# Shaping a minibinder against NIF3

The starting design is a 73-residue minibinder that lays its second and third helices across a mostly loop-built surface of its target, NGG1p interacting factor NIF3 from Acidobacteriota.

Target sequence: MSTLTAGDVVARIKTNLGFPWRTTTYRDTFKFGGPDTVVKGIATTMFCSYDMIRRAVEQGCNMIIPHEDTYWNDPDKTDMVGGDSTYKLKTDFMRQHDIVVFRMHDHMHAQKPDFVYVGAARALGLESKYETAPQSHHFTLPETTLGELAAGFQKKLGDRALRIVGDPKAKVSRVQLGVGYATPTINSPDVDVIVSGEQQESDGFLDSPAYVLDATTLGIPKGWIMLGHNISEEQGMLEMAQWIKSFIPEVPVQIVRSEEPFWTPK

Starting binder sequence: GDEEARKLIKQMRKIVEELKNPKLSRDERRYLLRKLMYLIRRFKNYRSMLKNEDILWALVVIEQAYWEFRGQL

Helix 2 runs from the target's D203 and F205, past Y181 and T183, to H109 and H137. Helix 3 covers the target's A110, D106, R22, Y26 and D74.

Nothing here is measured in a lab: every structure and every effect comes from computation. Each candidate is compared with the reference, the best design so far, which is initially the starting design. Mutations always refer to the binder.

## R47H and E63V

What happens with R47H in helix 2 and E63V in helix 3?

The pair is predicted to weaken binding severely and is dropped. In the reference, binder R47 hydrogen-bonds to and rests against target H109, while binder E63 lies on target Y26 and forms a salt bridge with R27, close to the like-charged D74. The candidate has no reliable modelled position on the target. Shorter side chains may fail to reach these polar partners, but neither mutation can be blamed alone.

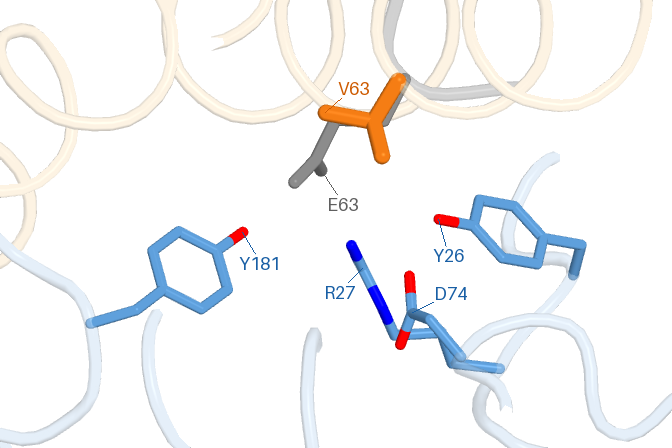
E63V near target Y26, R27, D74 and Y181, with the old side chain gray, the new one orange and target residues blue. Each close-up shows one of several predicted models, with close polar atoms joined by dashes; some don't hold up in repeat predictions, and the text doesn't count them.

## R34M and L50F

How does the binder fare with R34M in helix 2 and L50F in the following loop?

Together they are predicted to be harmful, so the reference stands. Methionine still touches target D203 but cannot keep arginine's salt bridge to it. F50 retains the backbone hydrogen bond to target K112 and adds no contact with its ring. The lost charge pairing is one possible cause, though the two mutations are not separated.

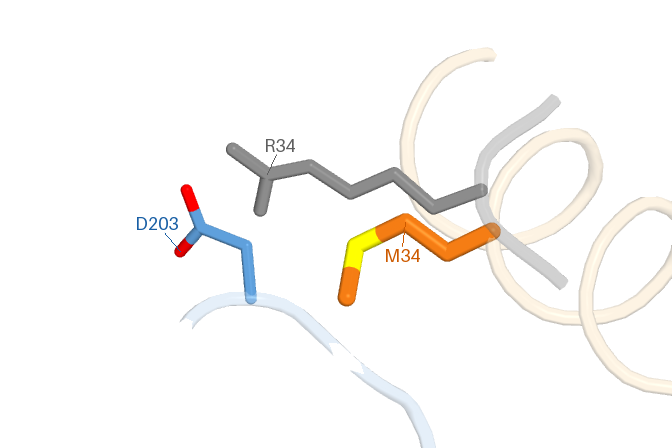
R34M beside target D203.

## R42I

What does isoleucine do in place of R42 in helix 2?

R42I is predicted to be harmless but no improvement, and is not kept. The arginine only grazes target T183 and T185, whereas isoleucine settles against T183. Small gains elsewhere, including binder Y38 against target L206, also leave the outcome unmoved.

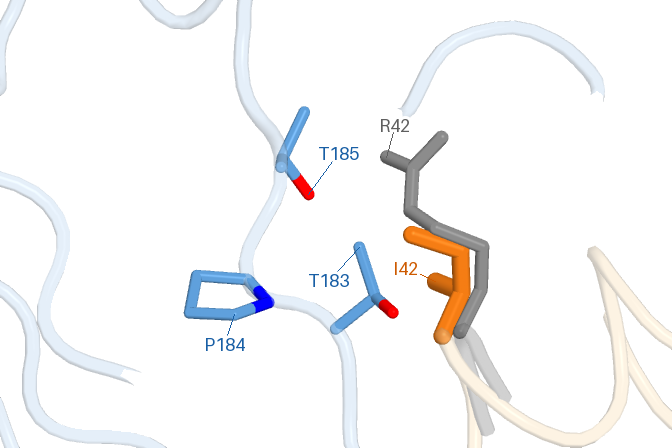
R42I with target T183, P184 and T185.

## R41K

Can lysine stand in for R41 in helix 2?

Predicted binding is about the same with R41K, and arginine stays. R41 lies against target Y181 and Q200 and hydrogen-bonds to the backbones of Y181 and T183. Lysine keeps only the packing on Y181, which suggests that a long, positive side chain there can suffice without those hydrogen bonds.

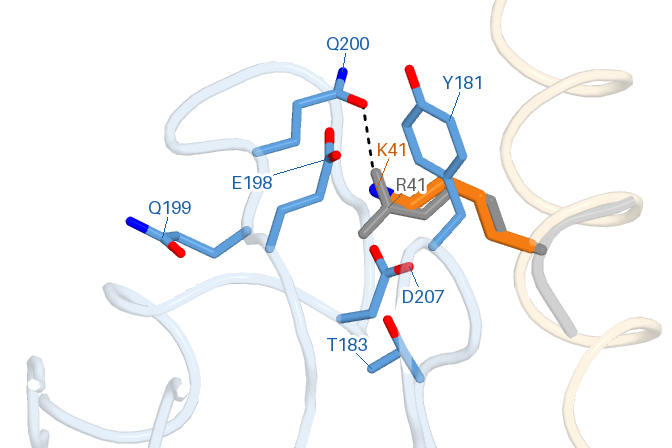
R41K among target Y181, T183, E198, Q199, Q200 and D207.

## S48Y and W57Q

What follows from S48Y in helix 2 together with W57Q in helix 3?

This combination is predicted to be very harmful and is discarded. The binder's small S48 fits against target D114 and Y117 and hydrogen-bonds to H137, while its W57 spreads over target R22, D106 and H107. After mutation, the complex cannot be modelled with confidence. Tyrosine may crowd the first site, glutamine may underfill the second, or both.

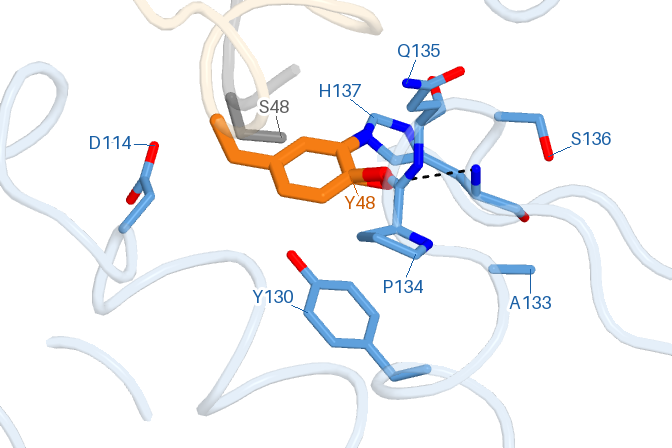
S48Y with target D114, Y130 and the stretch from A133 to H137.

## E53L and Q64E

How do two mutations in helix 3, E53L and Q64E, affect the complex?

They are predicted to strengthen binding, and both enter the reference. E53 hardly reaches target F19 and A110, but leucine packs against both, a natural match for these nonpolar residues. E64 rests on target Y26 as glutamine did. Elsewhere, binder Y31 and K35 meet target F205, and binder R42 hydrogen-bonds to target T185. The leucine offers the most visible explanation, but the gain belongs to the pair.

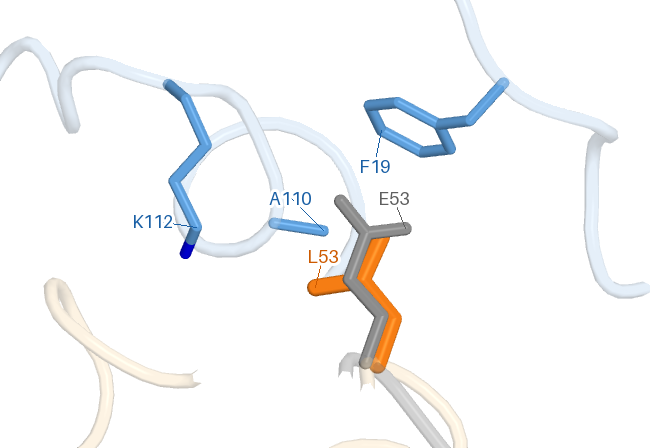
E53L near target F19, A110 and K112.

## R42E and W57T

What comes of combining R42E in helix 2 with W57T in helix 3?

A large loss of binding is predicted, and neither is retained. Glutamate gives up R42's hydrogen bond to target T185 and finds no lasting partner. Threonine hydrogen-bonds to target R22 and touches T24, but leaves D106 and H107 without the tryptophan's cover. Binder Y31 and K35 also lose target F205. Removing the broad ring plausibly matters, although the charge reversal may contribute.

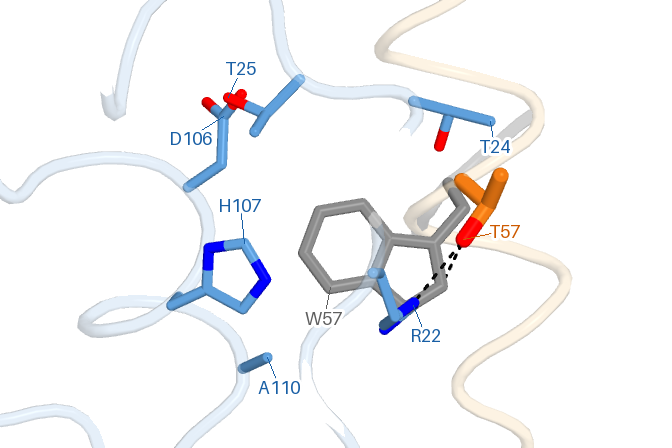
W57T with target R22, T24, T25, D106, H107 and A110.

## L50M

Does L50M, in the loop between helices 2 and 3, make a difference?

The swap is predicted to be harmless, without benefit, so leucine remains. Both residues hydrogen-bond to target K112 through their backbone, which probably explains why exchanging these side chains matters little. Nearby, binder W57 gains contact with target T24, while binder L53 loses target A110.

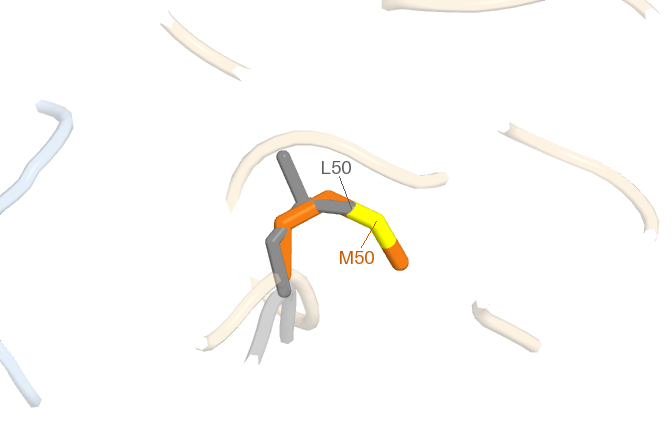
L50M, with no target residue close enough to be drawn.

## N45F and W57Q

What is the effect of N45F in helix 2 alongside W57Q in helix 3?

The candidate is predicted to weaken binding greatly and is set aside. Phenylalanine trades N45's hydrogen bond to the backbone of target T183 for contacts with H137, Q176 and P184. Glutamine hydrogen-bonds to target R22 and T24 but no longer lies on D106 or H107. Every candidate lacking W57 so far fares badly, which points to the tryptophan, though each carries another mutation too.

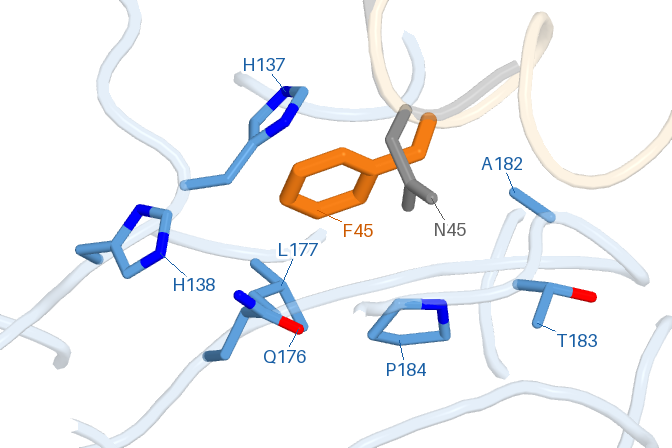
N45F with target H137, H138, Q176, L177 and A182 to P184.

## L56M

How does methionine compare with L56 in helix 3?

No real change in binding is predicted, and L56M is not adopted. Methionine sits on target A110 just as leucine does, apparently offering the same nonpolar contact. Binder R41 loses a salt bridge to target D207, with little evident cost.

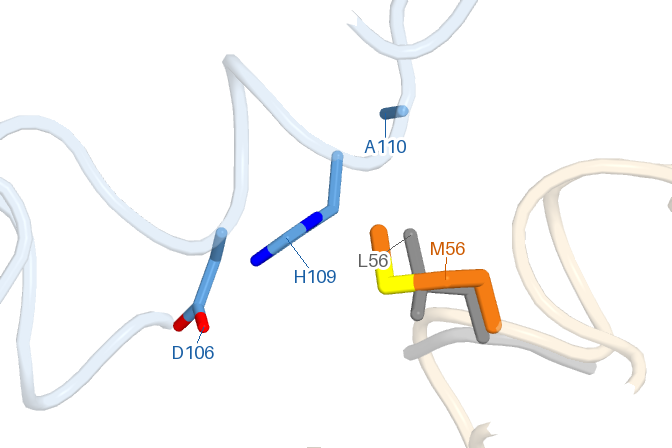
L56M next to target D106, H109 and A110.

## K35R

What about K35R in helix 2?

This mutation is predicted to be neutral, and the reference keeps its lysine. Either side chain rests on target F205. Both have a long hydrocarbon stem that can lie against an aromatic ring, which may make them interchangeable here.

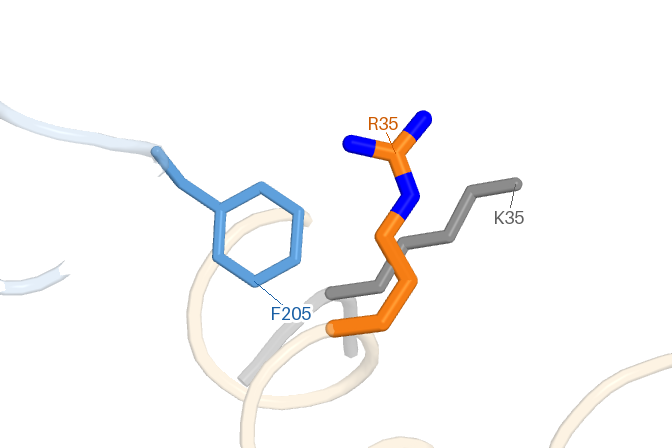
K35R beside target F205.

## L56H

What does histidine do in place of L56 in helix 3?

L56H is predicted to be helpful and is carried forward. Leucine touches only target A110. Histidine keeps that contact, adds packing against H109 and hydrogen-bonds to the backbone of D106. Since methionine changes little here, the advantage probably comes from a ring that can both pack and satisfy a polar backbone group.

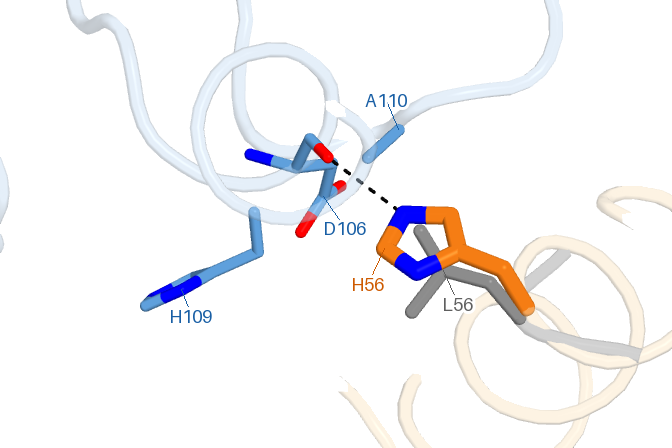
L56H with target D106, H109 and A110.

## R42L and K44F

How do R42L and K44F, both in helix 2, work out?

The two are predicted to leave binding roughly unchanged and are not taken up. Leucine only brushes target T183, where R42 now packs. Phenylalanine keeps K44's contacts with target Y181 and A182 but loses its hydrogen bond to Y181. Each mutation may be neutral, or their effects may cancel.

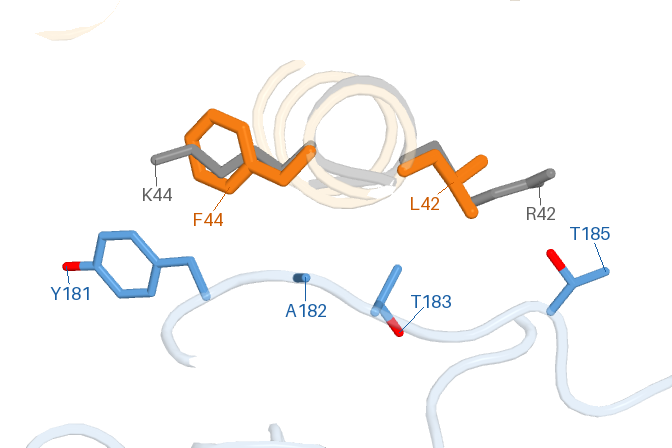
K44F and R42L near target Y181, A182, T183 and T185.

## K44L

What happens when K44 in helix 2 becomes leucine?

Stronger binding is predicted, and K44L joins the reference. Leucine packs on target Y181 and A182 without lysine's hydrogen bond to Y181. Binder R42 gains a hydrogen bond to the backbone of target T183, while binder L50 loses its own to target K112. A compact, uncharged side chain may suit this spot, particularly as the starting lysine lies near the target's positive R27. Phenylalanine is uncharged too, but it is bulkier and appears only with R42L.

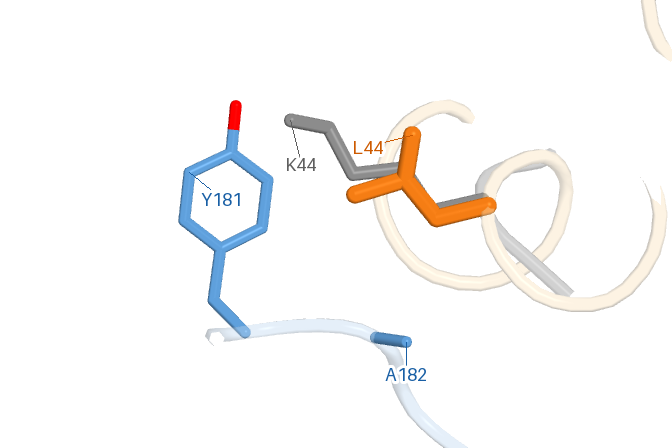
K44L against target Y181 and A182.

## R47M

Can methionine take over from R47 in helix 2?

R47M is predicted to weaken binding, so arginine is retained. Methionine still lies against target H109 but loses the hydrogen bond to it, and binder R42 stops packing on target T183. This single mutation suggests that arginine's polar tip matters. Together with the earlier histidine candidate, it hints that both reach and hydrogen bonding count.

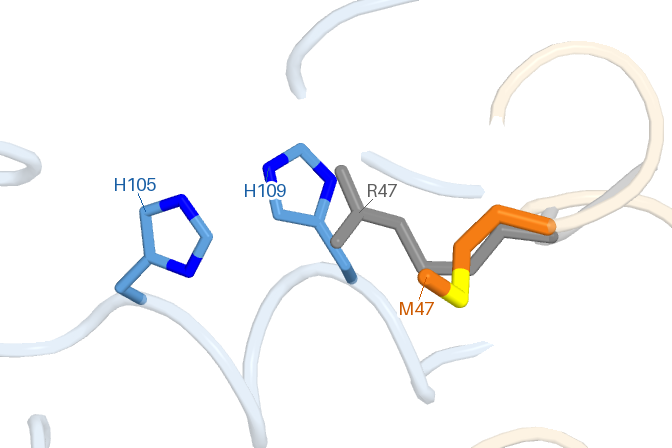
R47M near target H105 and H109.

## E68Y

What does E68Y in helix 3 do?

It is predicted to be harmless but brings no gain, and is left out. Neither glutamate nor tyrosine makes lasting contact with the target, so the ring apparently has nothing to hold. The backbone hydrogen bond from binder L50 to target K112 returns.

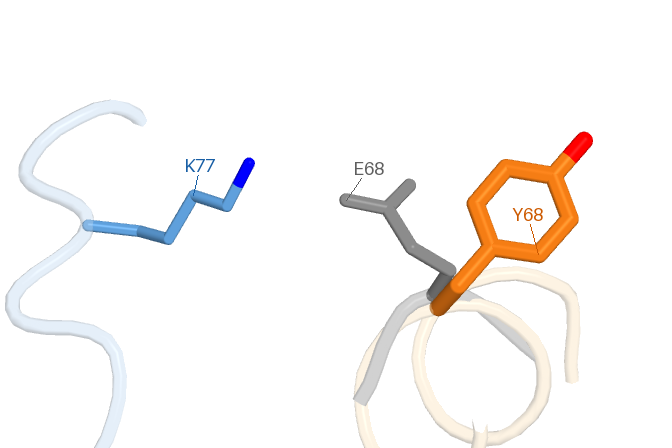
E68Y with target K77.

## R34V

How does valine fare in place of R34 in helix 2?

Binding is predicted to stay about level, and R34V is not kept. In this reference, R34 only skims target D203 and F205, so there is no salt bridge to lose, unlike in the earlier R34M candidate. Valine packs on F205, while binder R42 loses its hydrogen bonds to target T183 and T185.

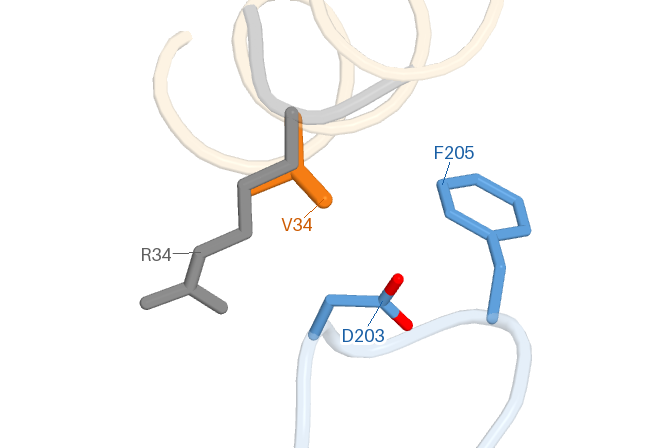
R34V near target D203 and F205.

## The resulting design

The best design carries K44L, E53L, L56H and Q64E. It is predicted to bind far more strongly than the starting design, with a confidently modelled interface.

Final binder sequence: GDEEARKLIKQMRKIVEELKNPKLSRDERRYLLRKLMYLIRRFLNYRSMLKNLDIHWALVVIEEAYWEFRGQL

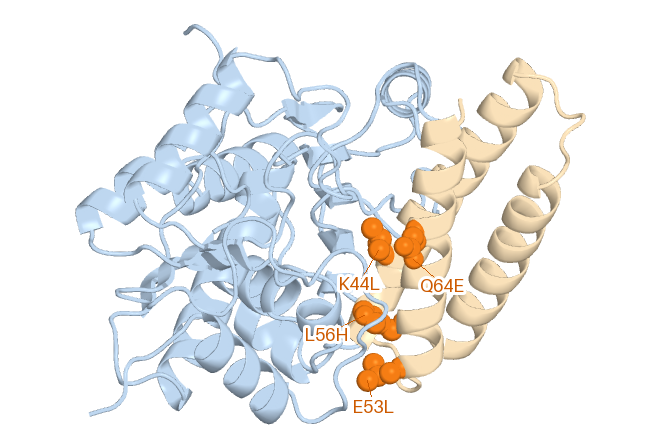
The whole final complex, with the target pale blue, the binder pale orange and side chains that differ from the start as orange spheres.

## What this target wants from a binder

Along helix 2, the predictions favor leucine at binder position 44 against target Y181 and A182, and arginine at 47 to hydrogen-bond with target H109. Position 41 accepts arginine or lysine against target Y181, and binder Y31, K35 and Y38 cover target F205. The small polar residues N45 and S48 seem worth keeping for their hydrogen bonds to target T183 and H137.

Along helix 3, they favor histidine at 56, which combines packing with a hydrogen bond to the backbone of target D106. Leucine at 53 suits target F19 and A110, though its benefit is seen only with Q64E. The broad ring of W57 covers target R22, D106 and H107. Binder V60, E63, E64 and W67 gather around target Y26, with E63 also pairing with target R27.

The clearest thing to avoid, by these predictions, is giving up R47's hydrogen bond. Shrinking W57, putting aromatic rings at 45 or 48, placing an acid at 42 and removing E63's charge also look risky, though each appears only in a pair. Positions 34, 35, 42, 50 and 68 tolerate the single substitutions tried, without predicted gain.